Side-chain swaps in a nanobody directed at ribosomal protein L31e

A surface that mixes positive charge with exposed hydrophobic groups poses a double problem. A binder has to cover the nonpolar parts while leaving the charged groups access to water or to a partner that replaces it. The site studied here, on the 50S ribosomal protein L31e from Thermoprotei, was of this kind: a mostly helical face with arginines and lysines set among aromatic side chains. All structures and binding outcomes described below were computed, and none was measured.

The target sequence was: MSGEIKVWRSKIAPTTRGAIFRAKRWFYATFFSKAPEDKREASKRNWTQLARKLVEETNKEGVSDKGGRVIIYYKDEDGVFTPIRAEVEVYVLEPIKTITVPFTEGSETSENISEVEAEIEEE

The starting binder, a nanobody of 116 residues, was: QVQLQESGGGLVQPGGSLRLSCAASGDVSIIDDVGWYRQSPGKQRELVATILGDGDTYHVYSVKGRFTISRENAKNAWYLQMNSLKPEDTGVYYCHAQDVFFRESWGQGTQVTVSS

Predicted complex (target, then binder):
């Protein structure tokens, strides 16, 4: 079986937990959604083992809510996801500044906005 | 294993508002995707809105602009704010979660009735 090692890398996410969920979506798209049933089940078992370790280690380190990136080293063994190891880069993400970019020339929206009247939409 | 419990349903007039809550207990740290589904009388259960573990949201077209899904991490709770309610929104609303291991959990549902 070819031993070529492949690497998948998430973008830096606002939370390490979120980076793990992004890895789950990549795994699903790459090794599960279009695979034959026997390869799909083998890959899912391997993913489950890796995911458990990722969750356990990031919880143990207390970093699940800190910014982070997940990096997975793996082999594609005839369509089966075969992880070797993963790395979690952990970041403290701090805002630097807020730049206000006005769209209208009026000042009413900037001067009279109260938090009770503003709808705050979150991602 | 995760347990889900909905609350906040009730009877409301057209144009009114309700806020549904979904509280999770058990191993909540591994919950990824949470969604609200509804089942109208005589119809199959359908997706209404979902929020992913990374924060992305999706709302079906019929509720977009009227309903907003959200989460509150400190309380392990998810919400569906329902505004401008219409009689066709009547149904039993279910909370659904999928965890990082692809396991699924459902709440028992909460009734929403929109009628004059």
């Amino acid at each position: 079986m070819s031993g070529e090692i492949k690497v998948w890398r998430s973008k830096i996410a606002p939370t390490t937990r979120g980076a793990i969920f992004r890895a789950k979506r990549w795994f699903y798209a790459t090794f599960f959604s279009k695979a034959p049933e026997d390869k799909r089940e083998a890959s899912k078992r391997n993913w489950t083992q890796l995911a458990r370790k990722l969750v356990e280690e990031t919880n143990k380190e207390g970093v699940s809510d800190k910014g982070g990136r997940v990096i997975i080293y793996y082999k594609d063994e005839d369509g089966v996801f075969t992880p070797i190891r993963a790395e979690v880069e952990v970041y403290v993400l701090e805002p630097i500044k807020t730049i206000t970019v006005p769209f209208t020339e009026g000042s009413e929206t900037s001067e009279n906005i109260s938090e009770v009247e503003a709808e705050i939409e979150e991602e | 294993q995760v347990q889900l419990q909905e609350s906040g349903g009730g009877l409301v007039q057209p144009g009114g508002s309700l806020r549904l809550s979904c509280a999770a207990s058990g191993d909540v740290s591994i919950i990824d995707d949470v969604g609200w589904y509804r089942q109208s009388p005589g119809k199959q259960r359908e997706l209404v809105a979902t929020i992913l573990g990374d924060g992305d949201t999706y709302h079906v077209y019929s509720v977009k602009g009227r309903f907003t899904i959200s989460r509150e991490n400190a309380k392990n709770a998810w919400y569906l704010q329902m505004n401008s309610l219409k009689p066709e929104d009547t149904g039993v609303y279910y909370c659904h979660a999928q965890d990082v291991f692809f396991r699924e959990s459902w709440g028992q549902g909460t009734q929403v009735t929109v009628s004059s």

Residues were numbered sequentially along each chain, not by an antibody scheme. In the starting model, the binder's CDR1 and CDR2 loops met the target's basic residues, with Asp32 forming salt bridges to Lys24 and Arg25, Asp33 to Arg25, and Asp54 to Arg22 and Arg25. From CDR3, Val100, Phe101 and Phe102 lay across a more hydrophobic stretch of the target that included Phe21, Phe27, Tyr28, Trp47 and Ala51. Each trial made swaps in the best binder so far, called the working design, and was compared with it.

In the first trial, D32S+F101Y, computed binding went up. The binder's Asp32, in CDR1, had rested on the target's Phe21 while pairing with Lys24 and Arg25. Serine stayed on Phe21 and hydrogen-bonded to Lys24. Nearby, the binder's Asp33 switched from Arg25 to Lys24 and its Asp56 took up Arg25, so both target charges still had partners. In CDR3, Tyr101 covered the target's Thr48, Ala51 and Arg52 just as phenylalanine had. Neither swap could be credited alone, and both entered the working design.

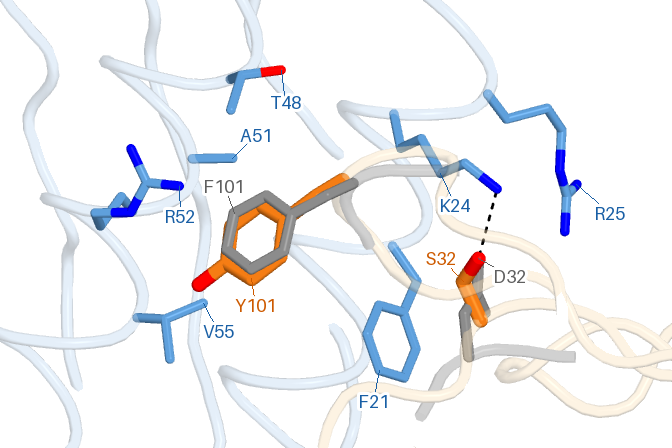
F101Y and D32S, with old side chains in gray, new ones in orange and target residues, including Phe21, Lys24, Arg25 and Arg52, in blue. In every panel, a dashed line is a polar contact in that particular model; the description keeps to bonds found in a majority of the models.

S29T+S32K ranked far lower and gave no reliable pose. The binder's Ser29 had made a backbone hydrogen bond with the target's Arg17, and Ser32 had bonded to Lys24. A lysine at position 32 would bring a long, positive side chain up to Lys24 and Arg25, making repulsion a plausible cause, although the branched threonine may have contributed.

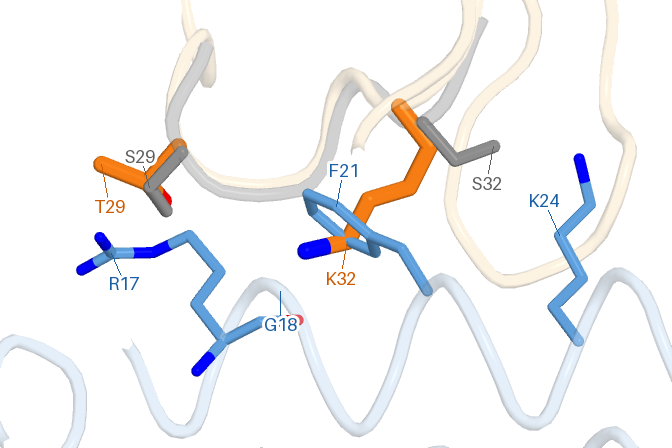
S32K and S29T, laid onto the earlier design's pose, near the target's Arg17, Phe21 and Lys24.

With G53D+Q98E, computed binding rose sharply. Gly53, in CDR2, had only grazed the target's Phe21, whereas aspartate lay against that ring and formed a salt bridge with Arg25. In CDR3, the hydrogen bond from Gln98 to the target's Lys24 became a salt bridge from Glu98. Arg25 also gained a backbone hydrogen bond with the binder's Ser32 and regained Asp33, while losing Asp56. Well-placed carboxylates beside the target's two positive groups probably explained the rise, though the share of each was unknown. Both swaps were carried forward.

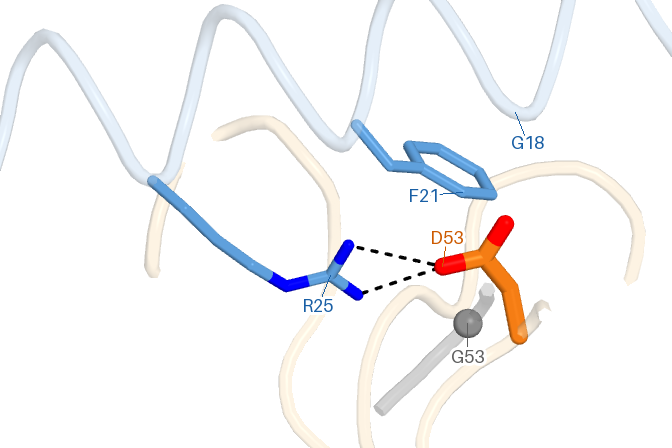
G53D beside the target's Gly18, Phe21 and Arg25.

Y101M+F102Q sent computed binding far down, and the complex could not be modelled with confidence. The binder's Tyr101 had covered Thr48, Ala51 and Arg52, and its Phe102 had sat among the target's Lys24, Phe27, Tyr28 and Trp47. Both rings were replaced by flexible chains, and the polar amide of glutamine would probably be a poor match for such aromatic surroundings.

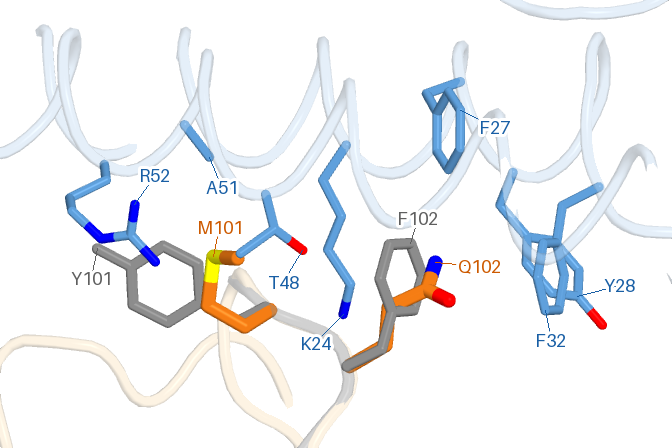
F102Q and Y101M, laid onto the earlier design's pose, with the target's Phe27, Tyr28, Thr48 and Arg52.

S32N+D33M ranked far below the working design, with no dependable pose. Asp33 had bridged to the target's Lys24 and Arg25, which uncharged methionine cannot do. Asparagine can form hydrogen bonds, but it is larger than serine and may not have reproduced the bonding of Ser32 to those same residues.

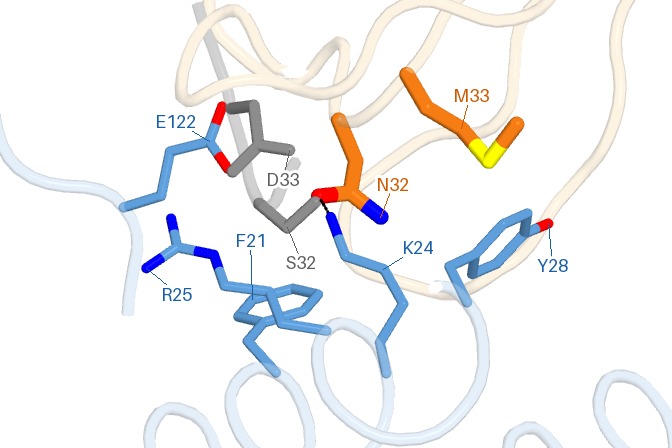
S32N and D33M near the target's Phe21, Lys24, Arg25 and Tyr28.

Computed binding fell steeply with D53Y+D99G, and the placement of the binder became uncertain. Tyrosine removed the charge that Asp53 had offered the target's Arg25 and added a bulky ring beside Phe21. Asp99 had made a backbone hydrogen bond with the target's Lys24. Glycine retains a backbone, but its flexibility could have loosened CDR3.

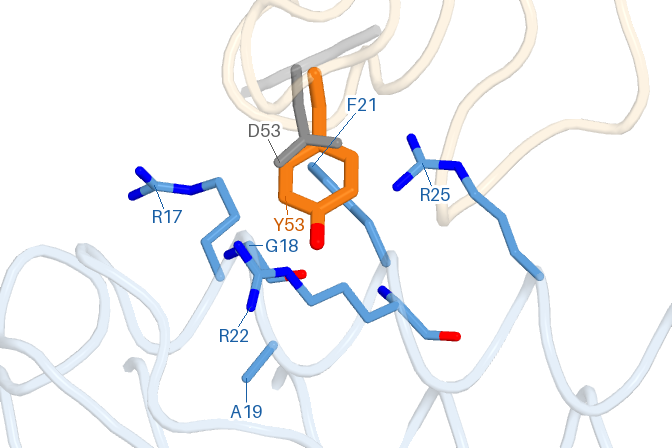
D53Y, laid onto the earlier design's pose, among the target's Gly18, Phe21, Arg22 and Arg25.

The trial of S32I+D56G ranked far lower and yielded no trustworthy pose. By this stage the binder's Asp56 had no stable contact with the target, so suspicion fell mainly on Ile32, a branched hydrocarbon unable to replace the serine's hydrogen bond to Lys24. An effect of glycine on the shape of CDR2 could not be excluded.

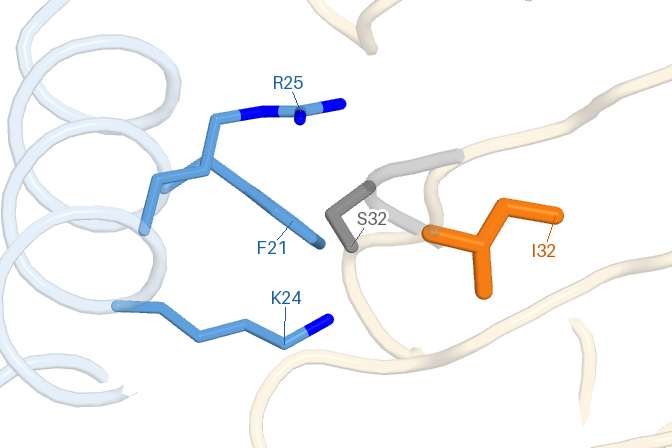
S32I beside the target's Phe21, Lys24 and Arg25.

For E98Y+Y101R, computed binding went down a long way, again without a settled pose. Tyr98 gave up the charge that had paired with the target's Lys24, while Arg101 put a positive group where the tyrosine ring had lain against the target's Arg52. Both swaps made the binder less complementary to a basic surface, and either might have been enough.

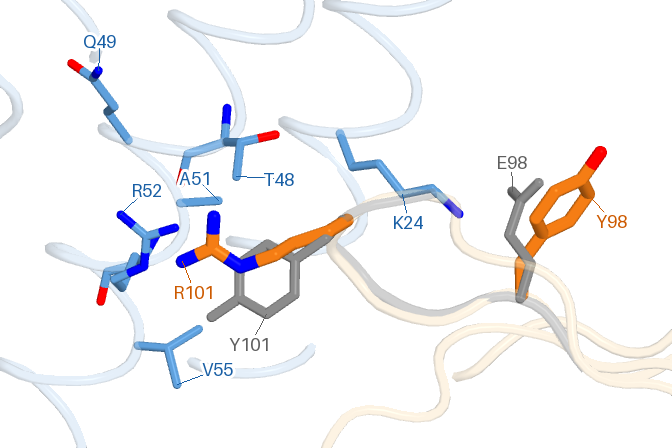
Y101R and E98Y, laid onto the earlier design's pose, with the target's Lys24, Thr48, Ala51 and Arg52.

D53T+Y101Q also ranked much lower. Here a pose was obtained, but it had shifted. Thr53 kept the contact with the target's Phe21 and lost the salt bridge to Arg25. Gln101 merely brushed Arg52 and Val55, leaving the patch that tyrosine had covered. The binder's Asp54 moved onto Phe21 and Arg25, but the Ser29 bond to Arg17 and the links from Ser32 and Asp33 to Arg25 disappeared. A substitute salt bridge evidently did not make up for these losses.

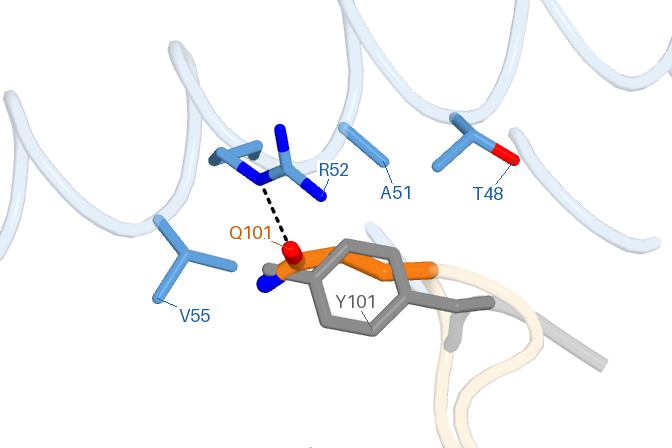
Y101Q near the target's Thr48, Ala51, Arg52 and Val55.

S32A+L52V brought a large drop in computed binding. Ala32 still lay on the target's Phe21 but no longer bonded to Lys24 or Arg25. In CDR2, Leu52 had rested against Arg25, which the shorter valine scarcely reached. The binder's Asp53 also lost its salt bridge to Arg25, while Asp54 gained one to Arg22. Each swap removed very little, suggesting that the contacts around Arg25 depended on one another for position.

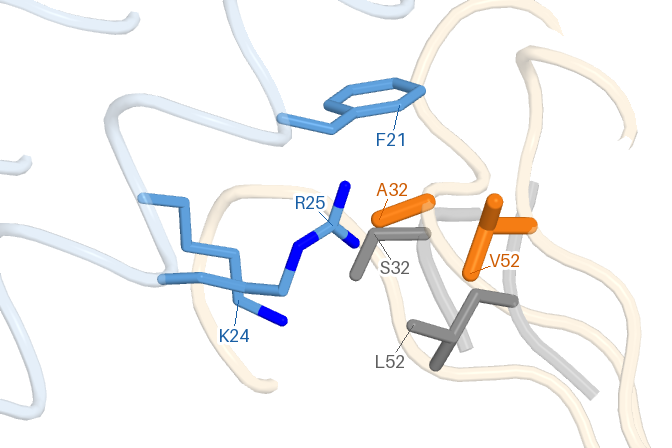
S32A and L52V with the target's Phe21, Lys24 and Arg25.

S32D+V100I ranked far lower, and no pose could be assigned with confidence. Val100, in CDR3, had sat against the target's Phe21 and made a backbone hydrogen bond with Trp47. Aspartate at position 32 had been compatible with the starting pose, so the extra carbon of isoleucine may have crowded a snug site. However, the restored Asp32 now also had more acidic neighbours than at the start.

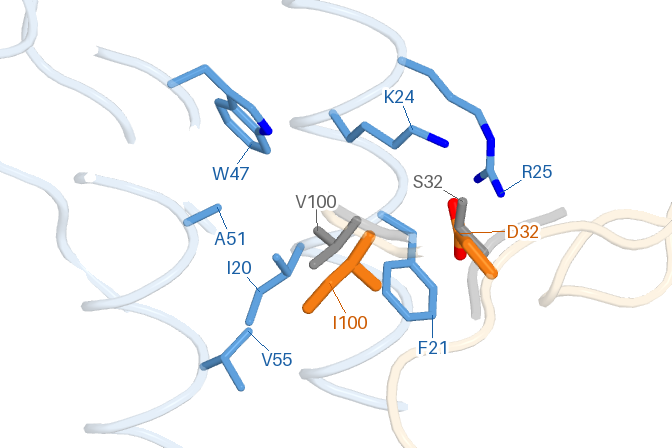
V100I and S32D, laid onto the earlier design's pose, near the target's Ile20, Phe21, Lys24 and Trp47.

With S32D+V100L, computed binding likewise fell far and the pose was unresolved. Moving the branch of the side chain at position 100 thus offered no rescue. This fitted limited room between the target's Phe21 and Trp47, but both trials included S32D, so neither isolated the effect of size.

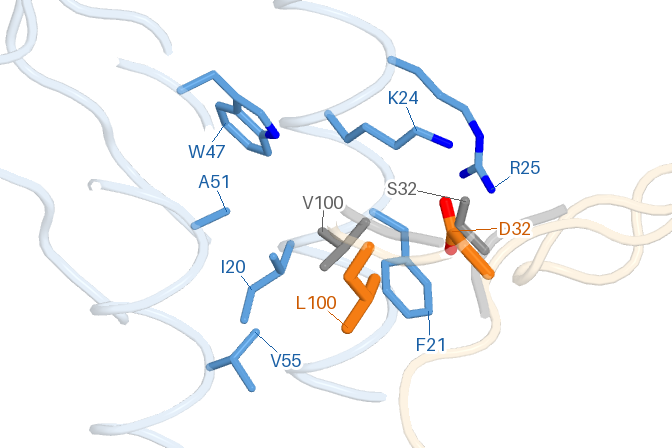
V100L and S32D, laid onto the earlier design's pose, near the target's Ile20, Phe21, Lys24 and Trp47.

I31K+F102M ranked far down and produced no credible pose. The binder's Ile31 had only skimmed Phe21, but lysine added positive charge to a loop facing a basic surface. Methionine kept position 102 hydrophobic, though its flexible, unbranched chain may have fitted less well against the target's Phe27, Tyr28 and Trp47.

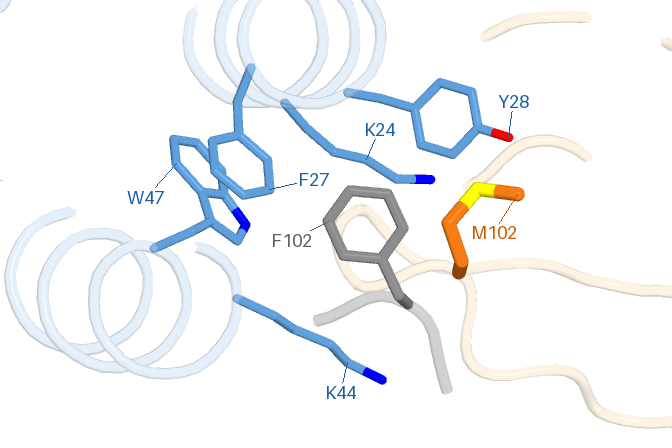
F102M, laid onto the earlier design's pose, among the target's Lys24, Phe27, Tyr28, Lys44 and Trp47.

Computed binding dropped heavily with I30S+V100T, and the binder adopted a different pose. Its Ile30 had lightly touched the target's Phe21 and Val55, whereas serine made no lasting contact. Thr100 still met Phe21 but lacked the backbone hydrogen bond with Trp47. Since threonine is close to valine in shape, its polarity may have been the difficulty, along with the loss of hydrophobic surface at position 30.

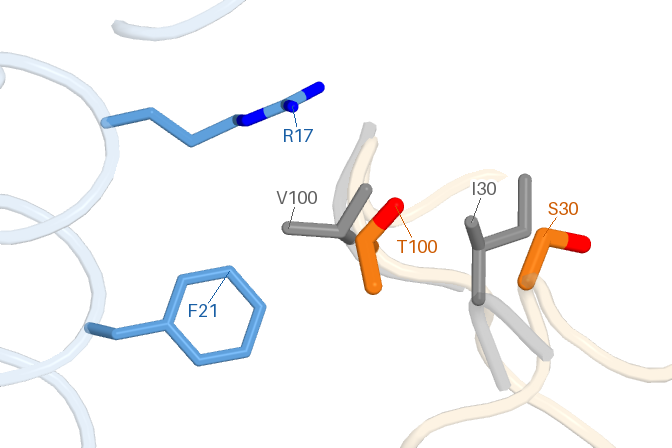
V100T and I30S, with the old binder laid onto the new pose, near the target's Arg17 and Phe21.

Y58N+F102L ranked higher. Position 58, in CDR2, made no persistent target contact with either residue. Leu102 kept the contacts with the target's Lys24, Phe27 and Tyr28, gave up Trp47, and reached Lys44 and the target's Phe32. The backbone hydrogen bonds from the binder's Ser29 and Asp99 were lost. A branched hydrophobic side chain seemed to suit this aromatic cluster, although an indirect benefit from Asn58 remained possible. Both swaps joined the working design.

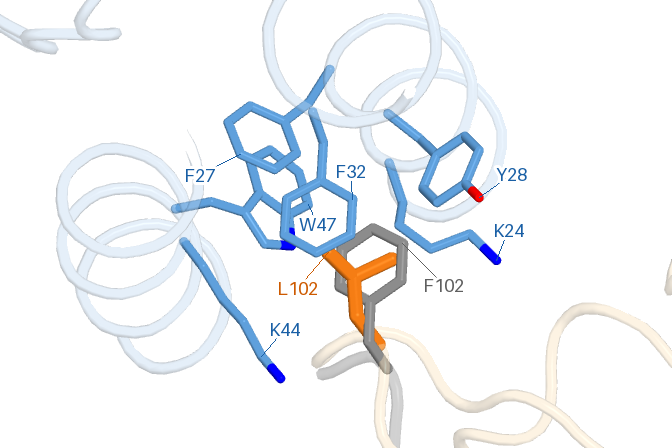
F102L among the target's Lys24, Phe27, Tyr28, Phe32, Lys44 and Trp47.

S32Y+Y101D lowered computed binding greatly. The pose shifted, and the binder's Tyr32 made only glancing contact with Arg17 and Phe21 in place of the serine's hydrogen bonds. Asp101 held no contact at all, despite the opposite charge of the target's Arg52. The binder's Asp33 came onto Phe21, while Leu102 slipped off the target's Phe27 and Phe32. The patch around Ala51 appeared to need a broad ring more than a countercharge.

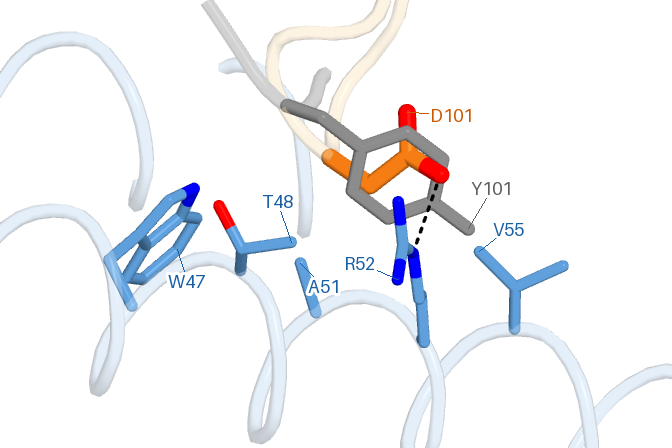
Y101D near the target's Thr48, Ala51, Arg52 and Val55.

S32D+D53G, which restored two starting residues, ranked far lower. Asp32 lay against the target's Phe21 and Lys24 and again formed salt bridges with Lys24 and Arg25. Gly53 hardly touched Phe21 and lost the bridge to Arg25, which the binder's Asp54 picked up. With so much charge pairing still present, the contacts did not fully explain the fall. They suggested that the location of a carboxylate mattered more than simply having one nearby.

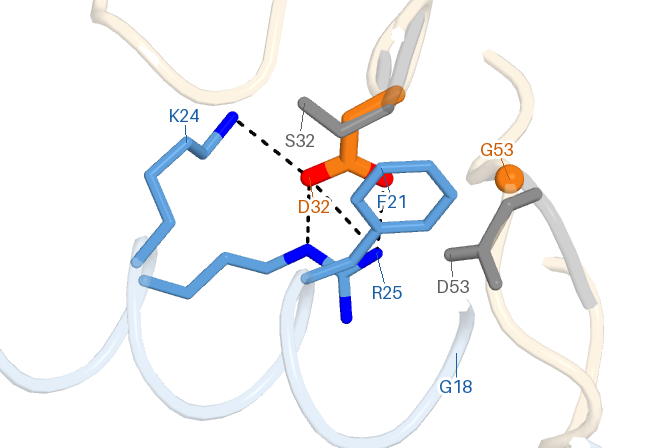
S32D and D53G with the target's Gly18, Phe21, Lys24 and Arg25.

The best design overall therefore carried D32S+G53D+Y58N+Q98E+F101Y+F102L. It ranked far higher than the start in computed binding, and its interface was predicted with confidence.

Its sequence was: QVQLQESGGGLVQPGGSLRLSCAASGDVSIISDVGWYRQSPGKQRELVATILDDGDTNHVYSVKGRFTISRENAKNAWYLQMNSLKPEDTGVYYCHAEDVYLRESWGQGTQVTVSS

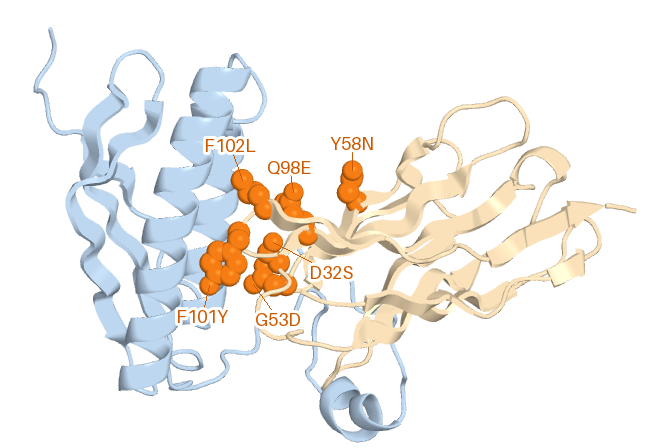
The whole final complex, with the target in pale blue, the binder in pale orange and the side chains that differ from the start as orange spheres.

Because swaps always came in pairs, the preferences at single positions remained inferences. Around the target's Lys24 and Arg25, the predictions favored carboxylates at binder positions 33, 53 and 98, a small hydrogen-bonding serine at 32, and a leucine at 52 long enough to lie along Arg25. On the hydrophobic stretch, they favored a compact valine at 100 against Phe21, an aromatic ring at 101 over Thr48, Ala51 and Arg52, and leucine at 102 among Phe27, Tyr28 and the target's Phe32. They argued against adding positive charge to the binding loops, removing those carboxylates, replacing Ser32, enlarging Val100 or making it polar, and exchanging the ring at 101 for a flexible or charged side chain.